# Mutating an antibody Fv against a head-tail joining protein

The target was a head-tail joining protein from unclassified Caudoviricetes.

Target sequence: MAQEEFYLPGNLTGIATSGQFNGPEEDSEASVIYEHERCVAAWLEYTLENEGVSTTRRIQILPQPRNALSHSILPAGAKYRLIANVGNRGFFRGRIIY

Starting Fv, numbered sequentially along each chain: VH: EVQLVESGGGLVQPGGSLRLSCAASGFTFSEYIMSWVRQAPGKGLEWVSVIYVSGDTYYADSVKGRFTISRHNSKNTLYLQMNSLRAEDTAVYYCARSYLSMDVWGQGTTVTVSS VL: DIVMTQSPSFLSASVGDRVTITCRASQGISKYLAWYQQKPGKAPKLLIYAASFLESGVPSRFSGSGSGTEFTLTISSLQPEDFATYYCQQDGSDDTWTFGQGTKLEIK

Backbone model:
Amino acid sequence: MAQEEFYLPGNLTGIATSGQFNGPEEDSEASVIYEHERCVAAWLEYTLENEGVSTTRRIQILPQPRNALSHSILPAGAKYRLIANVGNRGFFRGRIIY
Amino acid sequence: EVQLVESGGGLVQPGGSLRLSCAASGFTFSEYIMSWVRQAPGKGLEWVSVIYVSGDTYYADSVKGRFTISRHNSKNTLYLQMNSLRAEDTAVYYCARSYLSMDVWGQGTTVTVSS
Amino acid sequence: DIVMTQSPSFLSASVGDRVTITCRASQGISKYLAWYQQKPGKAPKLLIYAASFLESGVPSRFSGSGSGTEFTLTISSLQPEDFATYYCQQDGSDDTWTFGQGTKLEIK
Repeated sequence: MAQEEFYLPGNLTGIATSGQFNGPEEDSEASVIYEHERCVAAWLEYTLENEGVSTTRRIQILPQPRNALSHSILPAGAKYRLIANVGNRGFFRGRIIY
Repeated sequence: EVQLVESGGGLVQPGGSLRLSCAASGFTFSEYIMSWVRQAPGKGLEWVSVIYVSGDTYYADSVKGRFTISRHNSKNTLYLQMNSLRAEDTAVYYCARSYLSMDVWGQGTTVTVSS
Repeated sequence: DIVMTQSPSFLSASVGDRVTITCRASQGISKYLAWYQQKPGKAPKLLIYAASFLESGVPSRFSGSGSGTEFTLTISSLQPEDFATYYCQQDGSDDTWTFGQGTKLEIK
């Protein structure tokens, strides 16, 4: 299984984003295994390019107690990042396993 | 190399106090949840306390009001202040880093509470 | 507090056996369960997190399953180095991280 690790520290503006990463080479089911403090919302965002047209979608990750788990099918050929609304002194951290 | 090294264990009388330290290295200490777990001789693991990145703390009922977890992020050190010690607090005390679960443990330090 | 009950408390088995240890939570914890291995005189070692995911460096003969209140750890073919005590632990609550009582696995 491939995996991607992420860490999104909270800040005064409340919005944090990860760097981009390439997802799977084929459409794949994924597990997002995460922990957080003071996170009110999070998403896995991806962008597909098709014939010069860029489409952006967000998969919601429900902010749950520590070690919450979320499943998604990740489309092949997209660029991915995590976005979280994380309060100051909080964080959103974990792994994407696909 | 990620390491945790506990210190400060020893022999203490009932009602006494002791402060445990856990020195962390090989990772960005301030970004991790840290905890204490103890194990009485011949017994199982017992979670003691946790300190979150936010600074929030929680305790097992058996130690609430007597033990205090704290951290000094610039010194990469976790602490456990133990007051009003009882014989049943006799154990090996481990510190642990949490990343999704307790993925790194120290070697433990022994606390003996005895007359 | 969430009480974690392991079964059995003691298990005798031979090298090559398939071994299953169960852990039951007193209330639902979704998949927020970890398994640890501990050998005498050593610190515990994380085996499984989030009920079913292997920690890095853990042999593939270990597997975990379950959700809600019932969880299992399986060793598909027991090796000599697997004789140890095994603990489950819940972290589905922010304010308690309780362990099961442990399962001691000994050579038959």

All structures and binding changes were predicted by computer, not measured in the lab.

## Heavy-chain L100R and light-chain D91S

Heavy-chain L100 lay against target I33, Y34, E35 and R95, with a backbone hydrogen bond to E35, while light-chain D91 grazed target R66. With L100R and D91S, predicted association deteriorated sharply. The mutant could not be placed reliably, but arginine may have suited this partly hydrophobic site beside target R95 poorly.

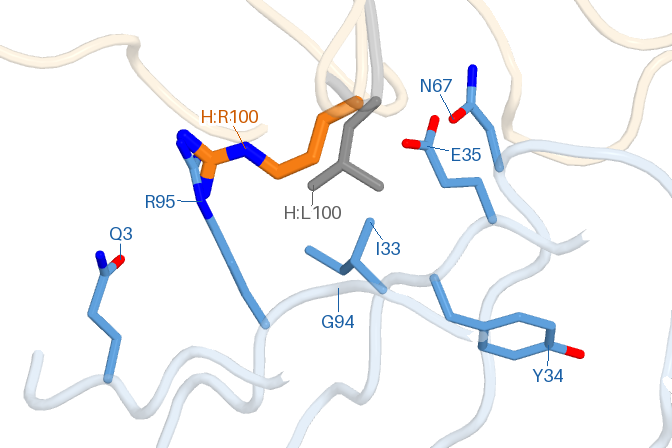
Heavy-chain L100R overlaid on the parent pose, with the old side chain gray, the new one orange and target residues including I33, E35 and R95 blue. These views use one predicted model apiece and draw its polar contacts as dashes; only those that persist from model to model count as bonds in the text.

## Heavy-chain G55W and Y99R

Heavy-chain G55 had no stable contact, whereas Y99 rested on target R93 and R95 and hydrogen-bonded to E5 and the G94 backbone. The complex bearing G55W and Y99R was predicted to be far looser than with the parent sequence. No dependable structure emerged, though repulsion from the two target arginines was a plausible cause.

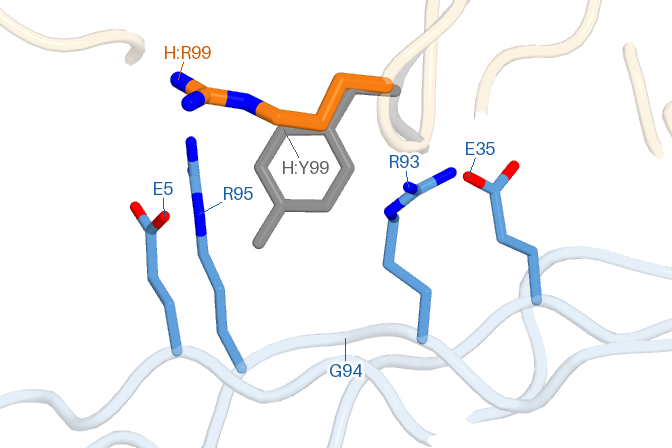
Heavy-chain Y99R with target E5, R93, G94 and R95.

## Heavy-chain D56T and light-chain Y49W

Heavy-chain D56 lacked a steady partner. Light-chain Y49, a framework residue, touched target I33 and hydrogen-bonded to R95. What D56T and Y49W produced was much weaker predicted binding. The binding mode was uncertain, but tryptophan is bulkier than tyrosine and lacks its hydroxyl, so it may have fitted badly.

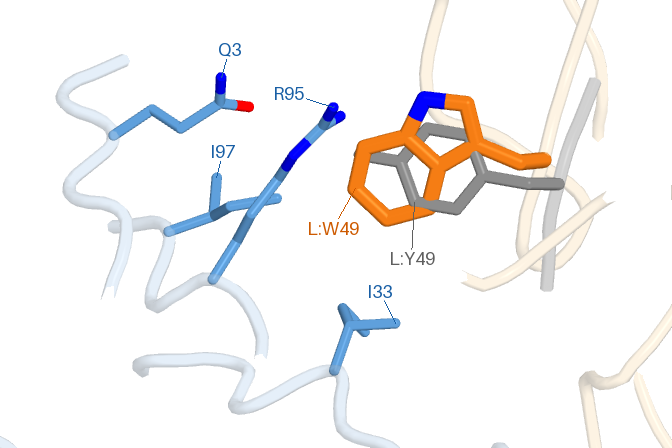
Light-chain Y49W with target I33, R95 and I97.

## Heavy-chain S54D and S98D

Heavy-chain S54 hydrogen-bonded to target E37, and heavy-chain S98 to target R66. With both changed to aspartate, computed binding was down against the parent sequence. No trustworthy pose was available, although a carboxylate at position 54 could have repelled target E37.

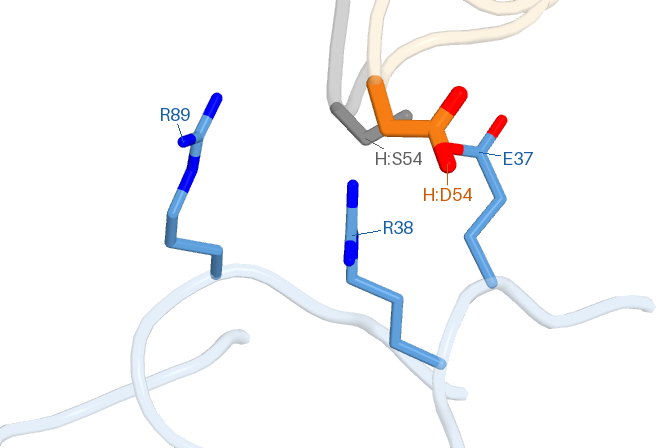
Heavy-chain S54D with target E37, R38 and R89.

## Light-chain D94E

Light-chain D94 only brushed target P65. Introduced into the parent sequence, D94E produced essentially no change in predicted binding and was not kept. Light-chain D91 gained a backbone hydrogen bond to target R66, but the glutamate remained peripheral, probably leaving its extra length unused.

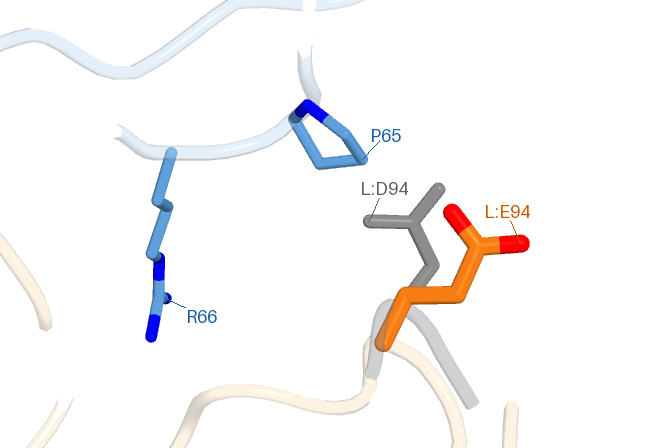
Light-chain D94E with target P65 and R66.

## Heavy-chain E31R and light-chain Y32T

Heavy-chain E31 touched target Y7 and held R93 through a salt bridge and a backbone hydrogen bond. Light-chain Y32 leaned on target N67. The prediction marked E31R with Y32T as probably a better binder, and this mutant became the parent sequence.

The salt bridge disappeared while the other contacts persisted, so the contacts did not explain the gain. Neither mutation could be credited alone.

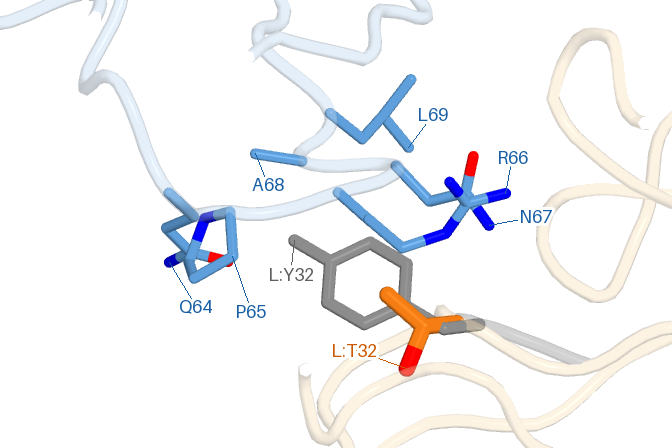
Light-chain Y32T with target residues Q64 to L69.

## Light-chain F53I

Light-chain F53 covered target S31, I33, L69 and I97. With F53I, modelled association seemed to deteriorate. Isoleucine reached only target I33 and I97, and nearby contacts with target R95 were lost. A shorter, β-branched side chain probably covered this largely hydrophobic patch less well than the ring.

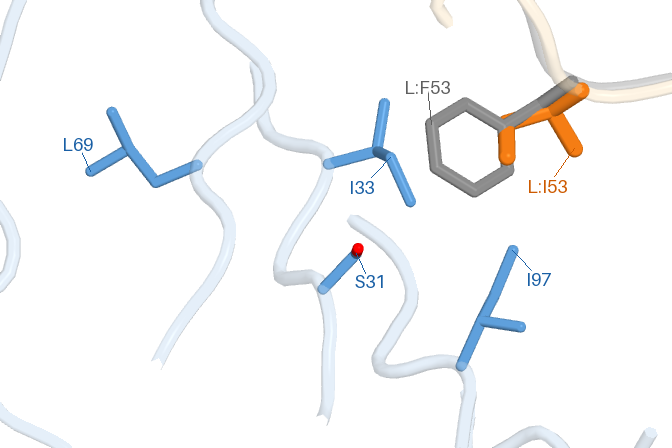
Light-chain F53I with target S31, I33, L69 and I97.

## Heavy-chain R31E and S98D

Heavy-chain R31 contacted target Y7 and R93, and heavy-chain S98 hydrogen-bonded to target R66. The complex bearing R31E and S98D was predicted to be about as tight as before, and the parent sequence stayed.

The glutamate restored the salt bridge to target R93. The aspartate paired with target R66 but sat near E35, so attraction and repulsion may have cancelled. This hinted that S54D had caused the earlier loss.

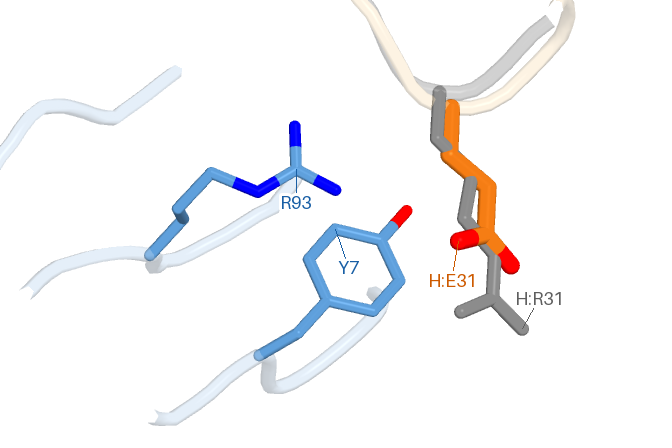
Heavy-chain R31E with target Y7 and R93.

## Heavy-chain Y52R and light-chain F53V

Heavy-chain Y52 rested against target E37, and light-chain F53 spanned its hydrophobic patch. What Y52R and F53V produced was weaker predicted binding. Valine touched only target I97. Arginine still met target E37 but approached the like-charged R66, which lost its bonds to heavy-chain S98 and light-chain D91. Either reduced coverage or repulsion could have contributed.

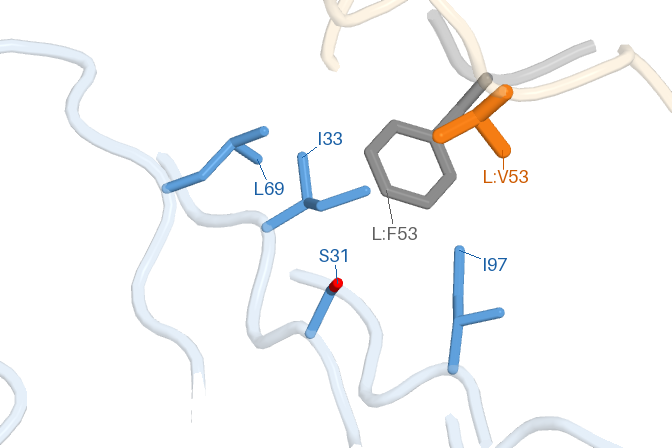
Light-chain F53V with target S31, I33, L69 and I97.

## Heavy-chain Y32I and L100P

Heavy-chain Y32 lay against target R93, and the heavy-chain L100 backbone bonded to target E35. With Y32I and L100P, computed binding was far down against the parent sequence. The complex could not be modelled with confidence. Proline lacks an amide hydrogen and restricts the backbone, so it may have broken that bond or distorted the loop.

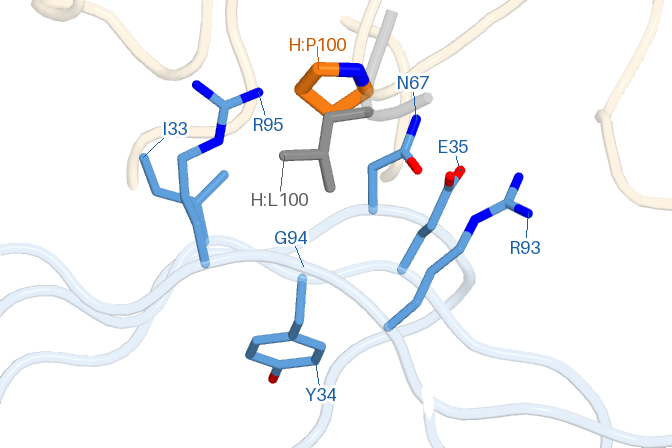
Heavy-chain L100P with target I33, Y34, E35 and R95.

## Heavy-chain S98K

Heavy-chain S98 still hydrogen-bonded to target R66. Introduced into the parent sequence, S98K produced a gain in predicted binding and was carried forward.

Lysine formed a salt bridge with target E35, the same acid that aspartate had approached with a like charge. This pairing apparently outweighed the loss of contacts from light-chain D91 and W97 to target R66.

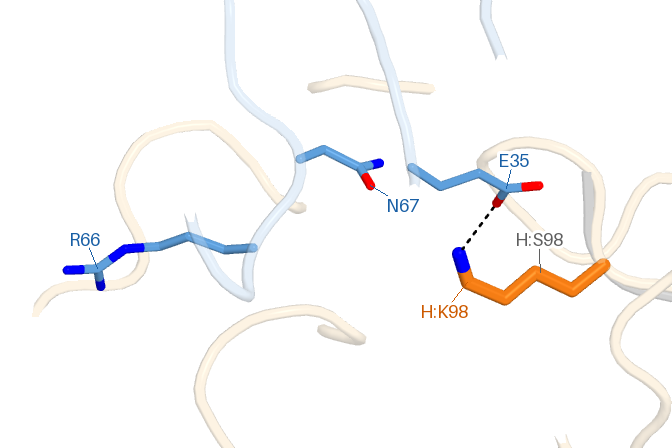
Heavy-chain S98K with target E35, R66 and N67.

## Light-chain F53M and G92Y

Light-chain F53 covered its usual patch, while G92 skimmed target P65 and R66. The prediction marked F53M with G92Y as probably neutral, and the pair was not adopted. Methionine retained target I33 and I97, tyrosine settled on target P65, and light-chain D94 met target R66. Flexible methionine may have been tolerated, or the tyrosine may have offset a loss.

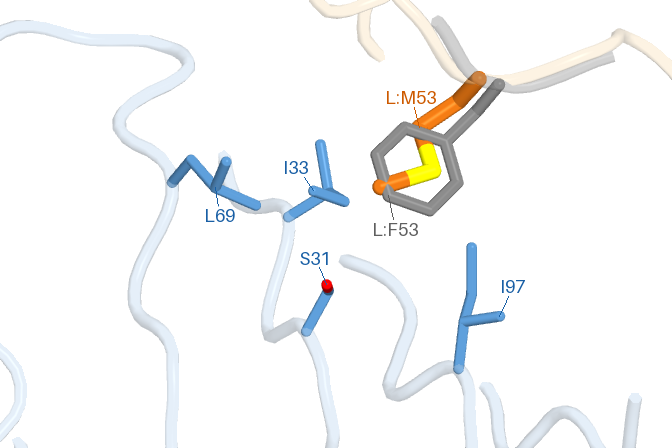
Light-chain F53M with target S31, I33, L69 and I97.

## Heavy-chain L100F and light-chain G92S

Heavy-chain L100 sat among target I33, Y34, E35 and R95, and light-chain G92 scarcely reached target P65 and R66. With L100F and G92S, predicted association seemed to hold, and the parent sequence stayed.

Phenylalanine kept the backbone bond to target E35 and also reached R93 and G94, while serine made no lasting contact. Light-chain Y49 and E55 lost contacts with target R95, so the larger ring perhaps just traded interactions.

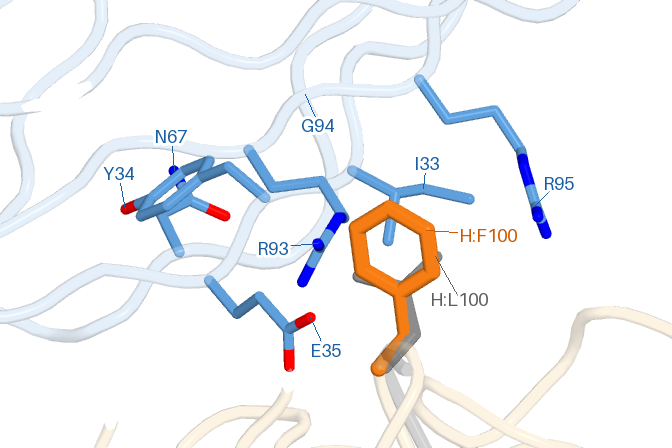
Heavy-chain L100F with target I33, E35, R93, G94 and R95.

## Light-chain E55M

Light-chain E55 formed a salt bridge with target R95. The complex bearing E55M was predicted to be little different, and the mutation was not kept. Methionine hardly reached target R95, suggesting that the bridge had added little, as often happens when pairing charges must shed water.

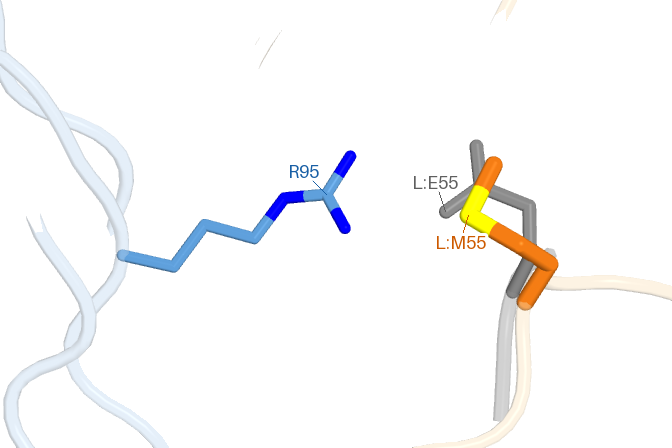
Light-chain E55M with target R95.

## Heavy-chain I33H and S54R

Heavy-chain I33 touched target F91, and heavy-chain S54 bonded to target E37 through both backbone and side chain. What I33H and S54R produced was weaker computed binding.

Histidine contacted target E37 and F91, arginine lay along target E37 and R38, and several other contacts shifted. The backbone bond survived, but losing the serine hydroxyl may have mattered, as with S54D.

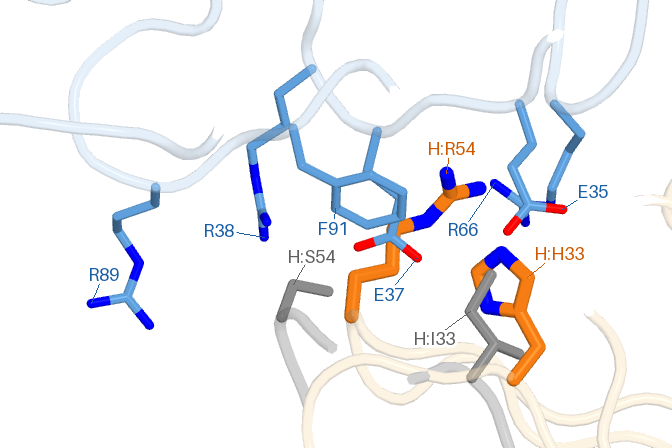
Heavy-chain S54R and I33H with target E37, R38 and F91.

## Heavy-chain Y52R and light-chain G28S

Heavy-chain Y52 leaned on target E37, and light-chain G28 had no regular partner. With Y52R and G28S, predicted binding was roughly flat, and neither was retained.

Serine stayed out of contact. Arginine formed a salt bridge with target E37, possibly balanced by repulsion from R66. This pointed toward F53V in the earlier loss, although the parent sequence had since changed.

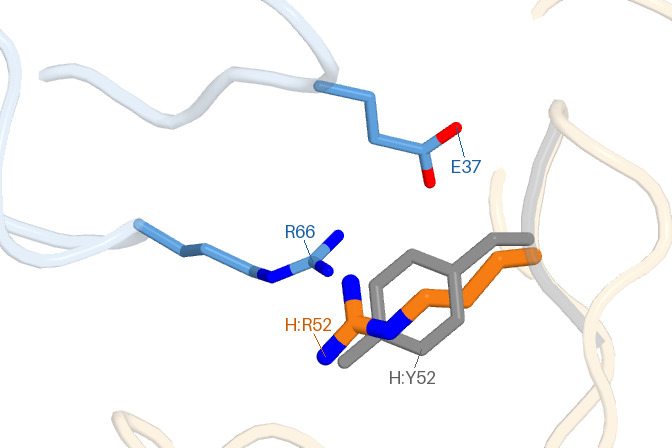
Heavy-chain Y52R with target E37 and R66.

## Light-chain D91T and G92Y

Light-chain D91 now grazed target N67, and light-chain G92 brushed target P65 and R66. Introduced into the parent sequence, D91T and G92Y produced a gain in predicted binding, and both were kept.

Threonine hydrogen-bonded to target N67, and tyrosine rested on P65. Light-chain T32 gained a bond to the target N67 backbone and light-chain D94 reached target R66, while light-chain K31 left target L69. Firmer contacts along this edge probably explained the gain, though neither mutation was tested alone.

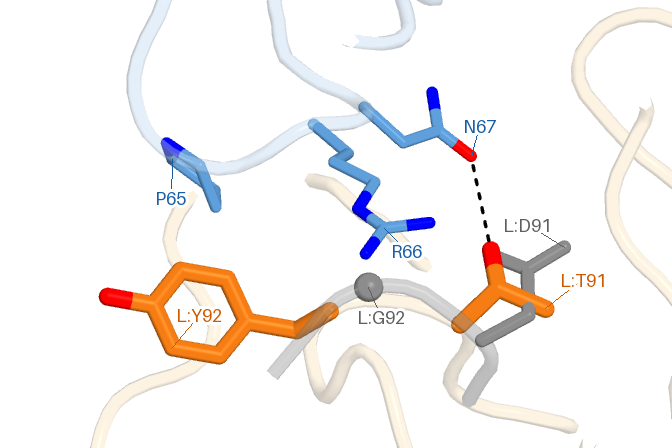
Light-chain D91T and G92Y with target P65, R66 and N67.

## The final design

The best design combined heavy-chain E31R and S98K with light-chain Y32T, D91T and G92Y. It was predicted to bind far better than the start, with a confidently modelled interface.

Final sequence: VH: EVQLVESGGGLVQPGGSLRLSCAASGFTFSRYIMSWVRQAPGKGLEWVSVIYVSGDTYYADSVKGRFTISRHNSKNTLYLQMNSLRAEDTAVYYCARKYLSMDVWGQGTTVTVSS VL: DIVMTQSPSFLSASVGDRVTITCRASQGISKTLAWYQQKPGKAPKLLIYAASFLESGVPSRFSGSGSGTEFTLTISSLQPEDFATYYCQQTYSDDTWTFGQGTKLEIK

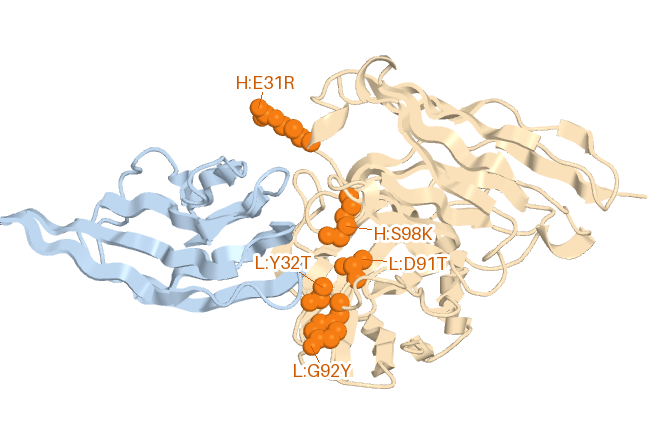
The final complex, with the target pale blue, the binder pale orange and side chains differing from the start as orange spheres.

## What this target wants from a binder

On the heavy chain, the predictions favored lysine at 98 to pair with target E35, tyrosine at 99 against target E5, R93 and R95, and leucine or phenylalanine at 100 with its backbone bonded to target E35. They also favored serine at 54 for hydrogen bonding to target E37.

On the light chain, they favored tyrosine at 49 and phenylalanine at 53 over the surface around target I33. Threonines at 32 and 91 bonding to target N67, and tyrosine at 92 on target P65, belonged to favored pairs of mutations.

They argued against isoleucine or valine at light-chain 53. On evidence from double mutants only, they also disfavored arginine at heavy-chain 99 or 100, proline at 100, charged residues at heavy-chain 54 and tryptophan at light-chain 49. Salt bridges were unequal: the one to target E35 accompanied a predicted gain, whereas those to target R93 and R95 appeared dispensable.